The target was RidA, a bacterial enamine deaminase. The site addressed by the nanobody combined one face of a helix with two neighbouring loops.

Target sequence: MDKPEFFLTPGYGEKLRDLLHYSQAVKIGNRVEISGQGGWNDDLEIPTSLEDEIAQAFRNVERTLAAAGAGWEHVVHVNSYHVGGFPPAVNETMSKLYRHYMPDHAPIWTQVGVEALGLPTMHVEIRVTAILA

Starting nanobody: EVQLVESGGGVVQPGGSLRLSCAASGFAVSNAVMYWYRQAAGIERELIARILRDGGIKYVDSVKGRFTISRDNSENTMYLQMNSLRAEDTGLYYCAAVLLDPRYGTIKTYWGQGTLVTVSS

Modelled complex:
Amino acid sequence: MDKPEFFLTPGYGEKLRDLLHYSQAVKIGNRVEISGQGGWNDDLEIPTSLEDEIAQAFRNVERTLAAAGAGWEHVVHVNSYHVGGFPPAVNETMSKLYRHYMPDHAPIWTQVGVEALGLPTMHVEIRVTAILA
Amino acid sequence: EVQLVESGGGVVQPGGSLRLSCAASGFAVSNAVMYWYRQAAGIERELIARILRDGGIKYVDSVKGRFTISRDNSENTMYLQMNSLRAEDTGLYYCAAVLLDPRYGTIKTYWGQGTLVTVSS
């Protein structure tokens, strides 16, 4: 059995491990799982625009996967969590970004509305499972 | 208002010592993870030392044995004692803090403005 390897997103990942004692990604054999990524920058600030927040969360998923040697092209499963319901901009933005980051496949997707996320200004959190060759 | 103010930089000869201070206001240093970074000209800012809320300390290899990070909760100040200074230690030294911001319930990084250390041969 392959031992788990843990990874941190450059920038904010070490800060979150230092403050909250958790990692951003784990790799077990060819499988990579990530902690949910919000739309924060390296100073943990979140954009006020919902579309910008979702786009930043996708970039953070990309950066976190890359720390573990994976990319969006390896993603097979997306879990997304949303505060504030599902106005049309949510799924318009999500599906546009899926096509951009995963042009050669479509992953499975579960989308859930929630009352709150880990930070009070968050409207989206995205975790993914990736499978390497 | 959260503020971090560095002081103690200056010009020193190789092999010399300096003590940097990072005075904090608007939060207790015991409630934050505190960091020292440095930035040499033309190079990105690099982490050099860190102290956790429970006191756990980490240094990068290039400063181990020469630099000591510490925290004085009664003065609400973090320090960096720098001994055996070398020319490559020249740069702008920043302190940073990561904490839960109690006003908004968010995790934020706060930066000081930096203090210059010059090690001249």
């Amino acid at each position: 059995m392959d031992k788990p390897e843990f990874f941190l997103t450059p920038g904010y990942g070490e800060k979150l491990r230092d403050l909250l004692h958790y990692s951003q990604a784990v790799k077990i054999g060819n499988r990579v799982e990530i902690s949910g990524q919000g739309g924060w920058n390296d100073d943990l600030e979140i954009p006020t625009s919902l579309e910008d927040e979702i786009a930043q969360a996708f970039r953070n998923v990309e950066r976190t996967l890359a720390a573990a040697g994976a990319g969006w092209e390896h993603v097979v499963h997306v879990n997304s969590y949303h505060v504030g319901g599902f106005p049309p901009a949510v799924n318009e933005t999500m599906s546009k970004l899926y096509r951009h980051y995963m042009p050669d496949h479509a992953p499975i997707w579960t989308q859930v509305g929630v009352e709150a996320l880990g930070l009070p200004t968050m409207h989206v959190e995205i975790r993914v499972t990736a499978i390497l060759a | 208002e959260v503020q971090l103010v560095e002081s103690g930089g200056g010009v020193v000869q190789p092999g010399g010592s300096l003590r940097l201070s990072c005075a904090a206001s608007g939060f207790a240093v015991s409630n934050a993870v505190m960091y020292w970074y440095r930035q040499a000209a033309g190079i990105e800012r690099e982490l050099i030392a860190r102290i956790l809320r429970d006191g756990g300390i980490k240094y990068v290899d290039s400063v181990k044995g020469r630099f000591t990070i510490s925290r004085d909760n009664s003065e609400n100040t973090m320090y960096l004692q720098m001994n055996s200074l070398r020319a490559e230690d020249t740069g702008l030294y920043y302190c940073a803090a990561v904490l839960l911001d109690p006003r908004y319930g968010t995790i934020k990084t706060y930066w000081g403005q930096g203090t210059l250390v010059t090690v001249s041969s």

The target helix, from Glu14 to Leu20, mixed charged side chains with leucines, and the target loops contributed Asp42 to Leu44 and Gly118 to Pro120. Residues are numbered sequentially along each chain, not by an antibody scheme. All structures and binding effects were computed, and only experiments could confirm them.

## Ile107→Phe

The Ile107→Phe variant, altered in CDR3, underperformed the starting design in silico. Isoleucine had nestled among target Leu16, Leu19, Leu20, Leu44 and Leu119. A rigid ring may have fitted this cluster poorly, but the variant could not be placed reliably on the target, so its contacts remained unknown.

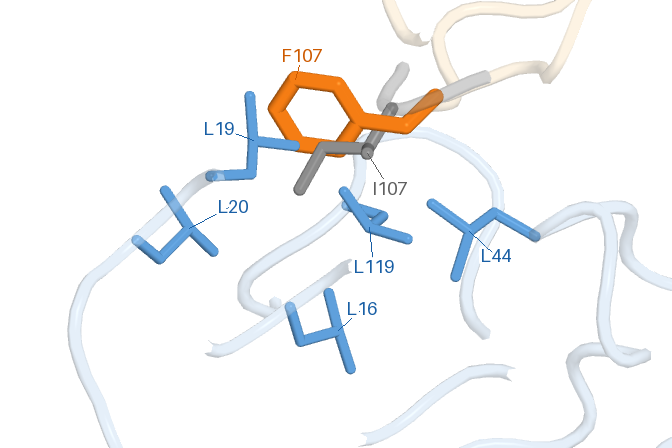
Ile107→Phe beside target Leu16, Leu19, Leu20, Leu44 and Leu119, with the old side chain gray, the new one orange and target residues blue. In every panel, a dashed line is a polar contact in that particular model; the description keeps to bonds found in a majority of the models.

## Leu100→Ile

Leu100→Ile, also in CDR3, came out far ahead in the prediction and became the current lead. Leucine had made no lasting contact, whereas isoleucine grazed target Leu19 and Leu20, and binder Ile107 lost its packing on that same Leu20. Branching nearer the backbone may have suited the loop, although such light contacts hardly explained so large a gain.

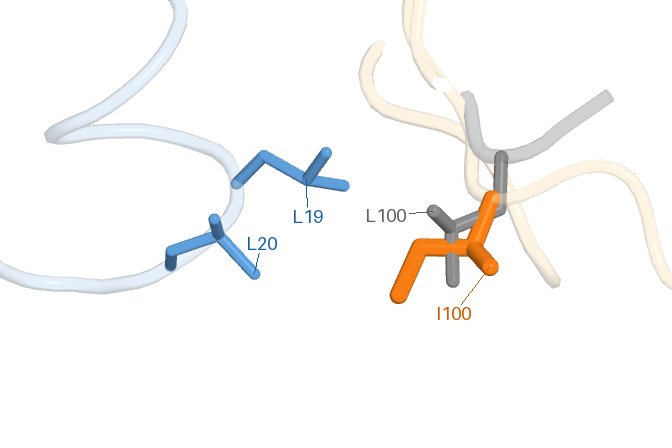
Leu100→Ile with target Leu19 and Leu20.

## Tyr104→His

Tyr104→His was predicted to be tolerated, with no clear gain, and was not carried forward. Either ring only brushed target Pro120, suggesting that this CDR3 side chain contributed little to recognition.

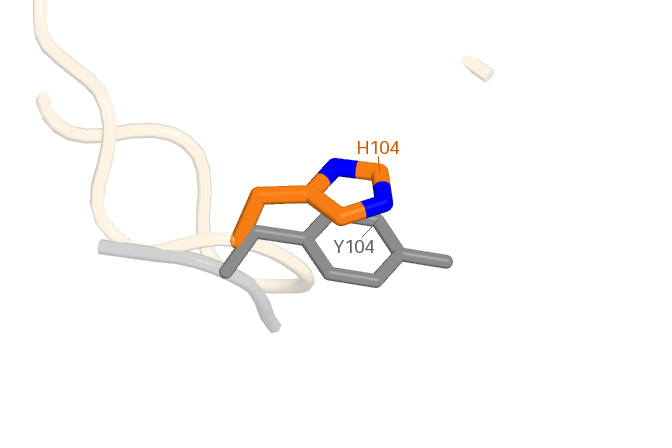
Tyr104→His, with no target residue near enough to be drawn.

## Thr106→Asp

Thr106→Asp outperformed the current lead in silico and was kept. Both residues rested against target Pro120, so the contacts did not reveal why a negative charge helped at this point in CDR3.

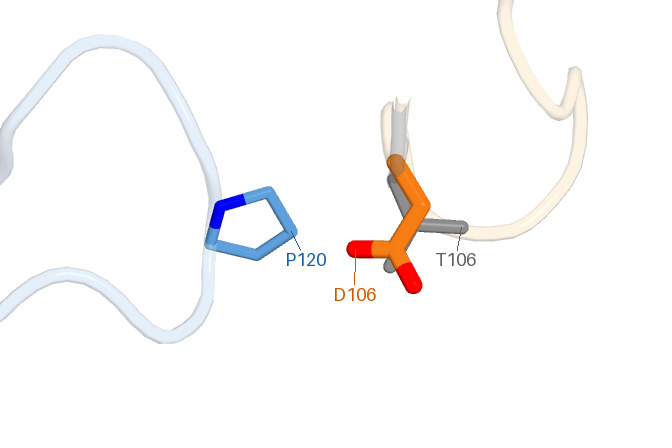
Thr106→Asp next to target Pro120.

## Tyr35→Arg

In CDR1, Tyr35→Arg came out behind in the prediction. Tyrosine had hydrogen-bonded to target Asp18; arginine formed a salt bridge with it and lay against target Lys15. However, binder Val98 lost its packing on target Leu19, and binder Thr109 lost its packing and backbone hydrogen bond with target Asp43. The new charge pair apparently did not repay those losses.

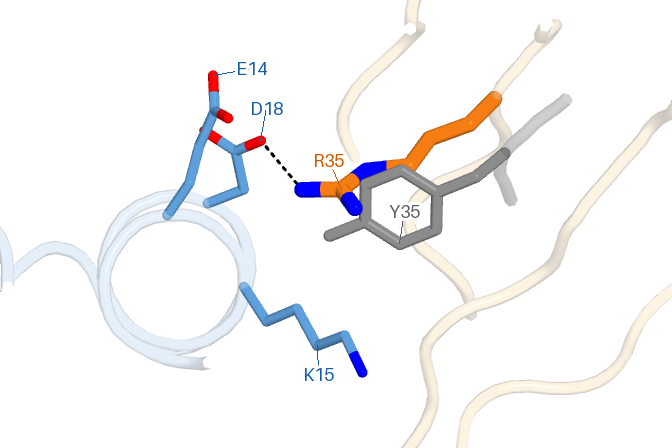
Tyr35→Arg with target Glu14, Lys15 and Asp18.

## Arg53→Tyr

Arg53→Tyr, in CDR2, was predicted to be severely damaging. Like arginine, tyrosine packed against target Leu19 and hydrogen-bonded to its backbone. The contacts therefore left the penalty unexplained, though a broad, rigid ring may have been hard to accommodate.

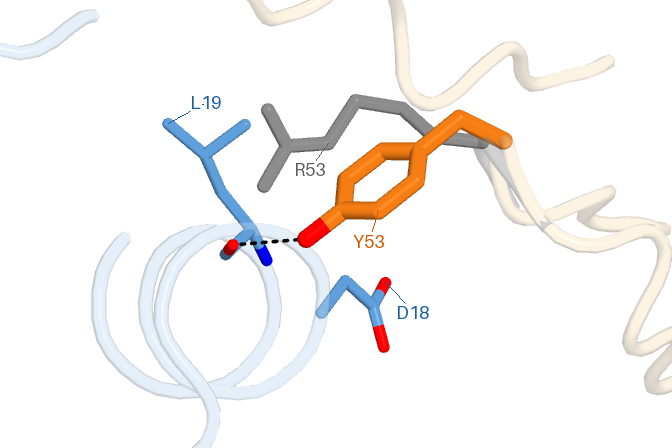
Arg53→Tyr beside target Asp18 and Leu19.

## Tyr35→Ala

With Tyr35→Ala, the nanobody was much less likely to bind, by the model. Alanine could not replace the hydrogen bond to target Asp18, and the binder shifted. Its Arg50 exchanged a salt bridge with target Asp18 for one with Glu14, and its Thr109 lost hydrogen bonds to target Lys15 and the Asp43 backbone. New contacts from binder Val33 and Tyr37 did not compensate, suggesting that Tyr35 helped to set the orientation of the whole interface.

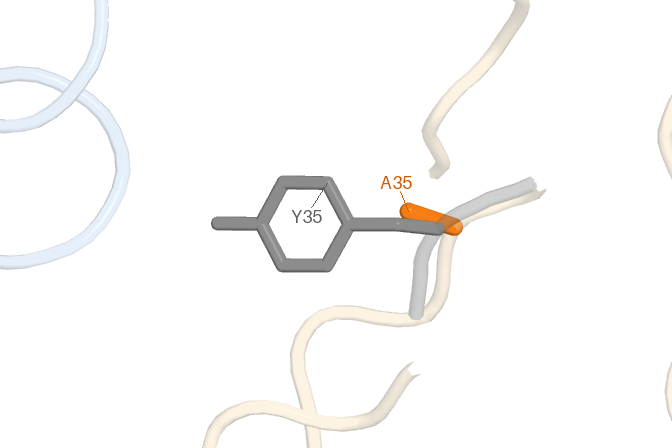
Tyr35→Ala, with the old binder laid onto the new pose and no target residue close enough to be drawn.

## Ile107→Tyr

Ile107→Tyr underperformed the current lead in silico. The ring retained target Leu19 and Leu119 but traded Leu20 for Leu44. Binder Asp106 left target Pro120 and hydrogen-bonded to target Thr121, while binder Arg53 stopped packing against target Leu19. A larger, partly polar side chain seemed to fit among the leucines only by disturbing other contacts.

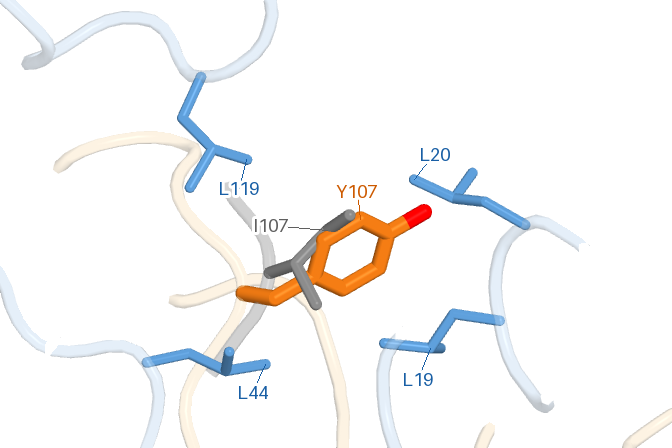
Ile107→Tyr among target Leu19, Leu20, Leu44 and Leu119.

## Leu99→Phe

The CDR3 change Leu99→Phe was predicted to be advantageous and joined the current lead. Both side chains merely skimmed target Leu19, and binder Val98 lost its packing there. No new contact accounted for the benefit, which may have arisen within the nanobody loop itself.

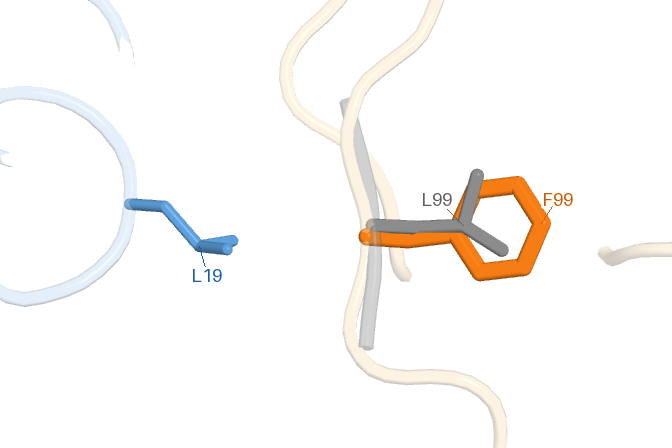
Leu99→Phe near target Leu19.

## Arg50→Tyr

Arg50→Tyr fell far behind in the prediction. The CDR2 arginine had formed a salt bridge with target Asp18, whereas tyrosine made only glancing contact with target Arg17 and Asp18. A neutral ring apparently could not substitute for a positive charge facing this carboxylate.

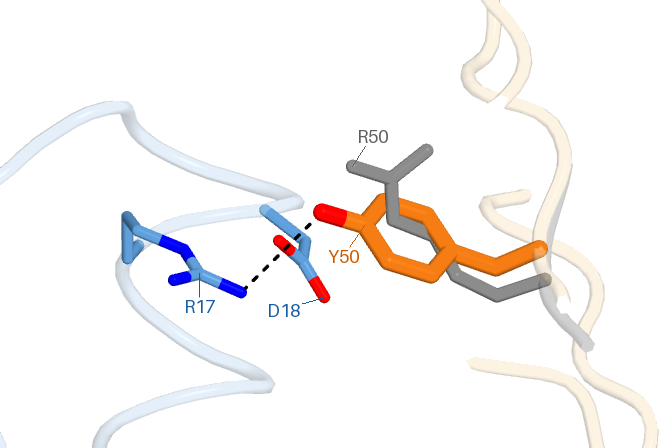
Arg50→Tyr with target Arg17 and Asp18.

## Ile100→Trp

By the model, Ile100→Trp made binding much less likely. Isoleucine had by now settled against target Leu19, but tryptophan found no stable contact, and binder Thr109 lost hydrogen bonds to target Lys15 and the Asp43 backbone. The indole was probably too bulky for this position and unsettled CDR3 further along.

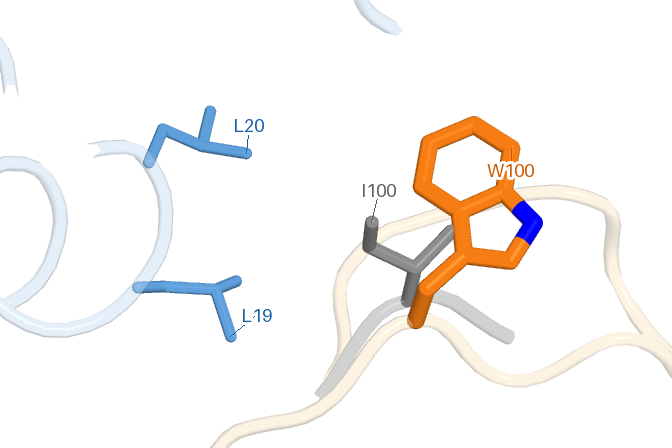
Ile100→Trp beside target Leu19 and Leu20.

## Ile107→Met

Ile107→Met was predicted to be damaging. Methionine still met target Leu19, Leu20 and Leu119 but lost Leu44, and a new contact between binder Lys108 and target Glu45 did not make up for it. Taken with the two aromatic variants, this suggested that the leucine cluster favored a compact, branched shape as well as hydrophobicity.

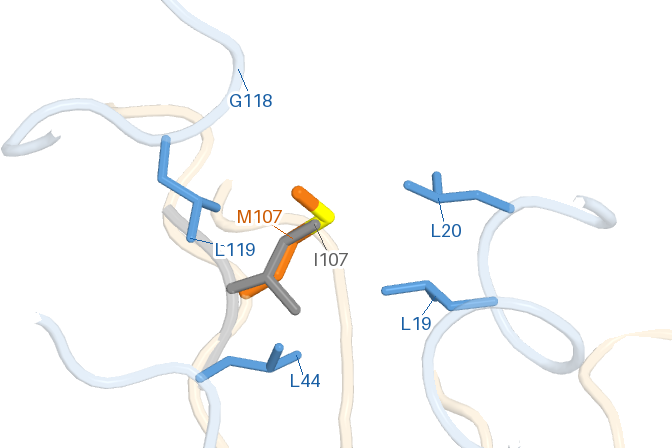
Ile107→Met with target Leu19, Leu20, Leu44, Gly118 and Leu119.

## Thr109→Val

Thr109→Val, late in CDR3, came out ahead in the prediction and was carried forward. Replacing the hydroxyl with a methyl group removed side-chain hydrogen bonds to target Lys15 and the Asp43 backbone, but preserved the bond between the two backbones. Valine packed against target Lys15, Asp43 and Leu44. Binder Tyr37 now hydrogen-bonded to the lysine, and binder Val98 switched from it to target Leu19. The gain plausibly came from added nonpolar packing while the lysine kept a polar partner.

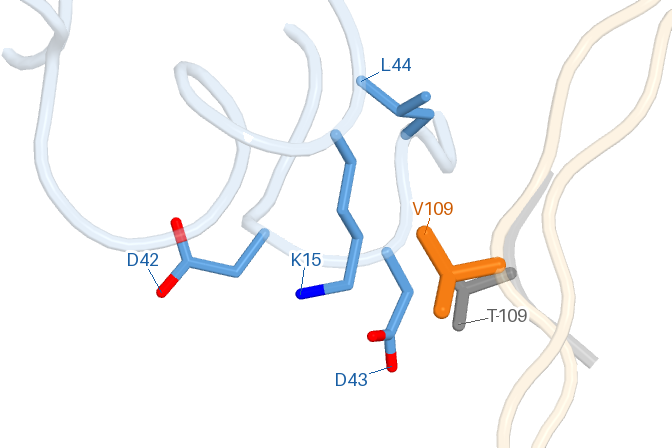
Thr109→Val with target Lys15, Asp42, Asp43 and Leu44.

## Leu52→Tyr

The CDR2 variant Leu52→Tyr underperformed in silico. Tyrosine preserved leucine's packing against target Asp18 and added a hydrogen bond to it. Binder Arg50 gained a salt bridge with target Glu14 but also approached target Arg17, and repulsion between the arginines may have outweighed the new bonds.

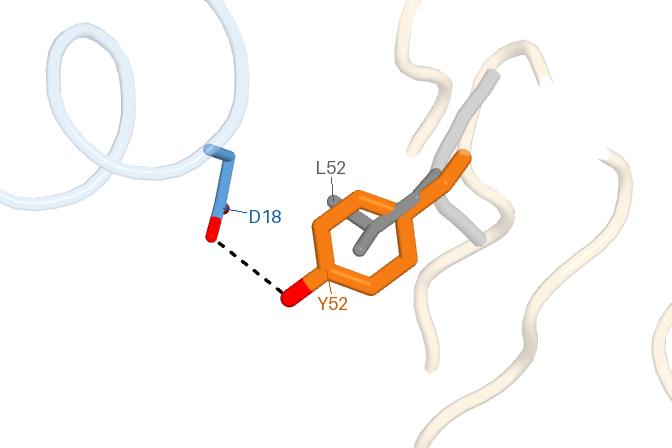
Leu52→Tyr next to target Asp18.

## Tyr35→Glu

Tyr35→Glu was predicted to be strongly damaging. Glutamate kept tyrosine's packing on target Lys15 and added a salt bridge to it, but lost the hydrogen bond to target Asp18. The nanobody moved, gaining contacts elsewhere while its Tyr37, Arg50 and Arg53 lost their bonds to target Lys15, Asp18 and Leu19, respectively. A negative charge so near the target aspartate probably disfavored the original orientation.

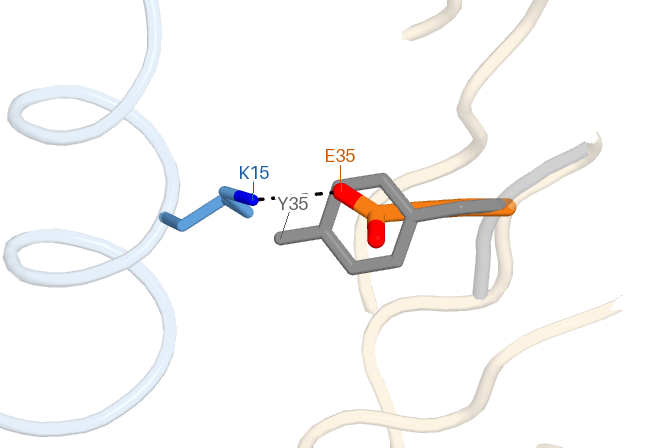
Tyr35→Glu with target Lys15, the old binder superimposed on the new pose.

## Val109→Phe

Val109→Phe left the nanobody less likely to bind, by the model. Phenylalanine still touched target Lys15 and Asp43, but lost target Leu44 and the backbone hydrogen bond to Asp43. Binder Tyr35 and Tyr37 also parted from target Lys15, and binder Ile107 from target Leu20. The ring seemed too large to let the backbones pair.

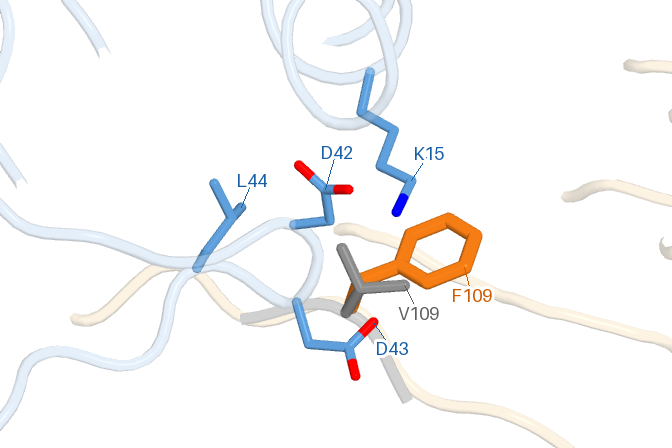
Val109→Phe beside target Lys15, Asp42, Asp43 and Leu44.

## Arg53→Val

Arg53→Val came out about level in the prediction, and the current lead kept its arginine. Valine gave up both the packing and the backbone hydrogen bond with target Leu19 at no evident cost. Those contacts thus appeared dispensable, and the earlier tyrosine penalty more likely reflected the ring itself than the loss of arginine.

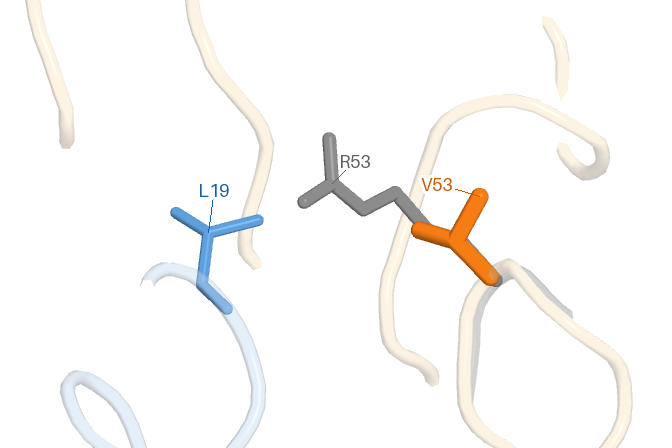
Arg53→Val near target Leu19.

## The resulting design

The best design combined Leu99→Phe + Leu100→Ile + Thr106→Asp + Thr109→Val, all in CDR3, and far outperformed the starting nanobody in silico, with a confidently predicted interface.

Final sequence: EVQLVESGGGVVQPGGSLRLSCAASGFAVSNAVMYWYRQAAGIERELIARILRDGGIKYVDSVKGRFTISRDNSENTMYLQMNSLRAEDTGLYYCAAVFIDPRYGDIKVYWGQGTLVTVSS

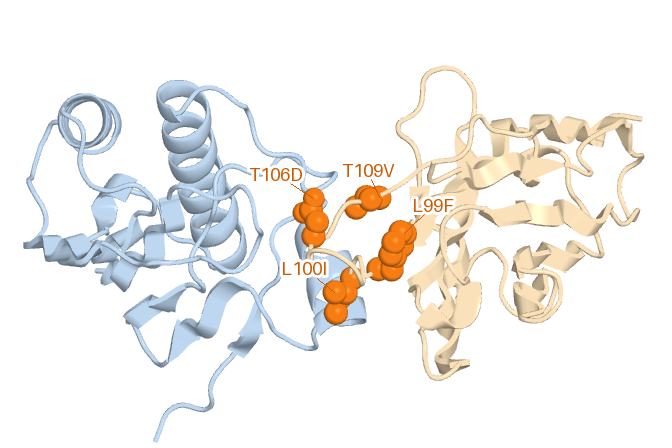
The whole final complex, with the target pale blue, the binder pale orange and side chains that differ from the start as orange spheres.

The predictions favored a binder that met target Asp18 with a hydrogen-bonding tyrosine at position 35 and a positively charged arginine at 50, supported by leucine at 52. Against the target leucines they favored compact, branched side chains, with isoleucine at binder positions 100 and 107. Valine at binder position 109 allowed both nonpolar packing and backbone pairing with target Asp43. Binder Phe99 and Asp106 were also preferred, for less evident reasons, while position 104 tolerated histidine and position 53 valine.

The predictions disfavored aromatic replacements at binder positions 50, 52, 53, 100, 107 and 109, flexible methionine at 107, and every tested replacement of Tyr35, even those that offered a new salt bridge.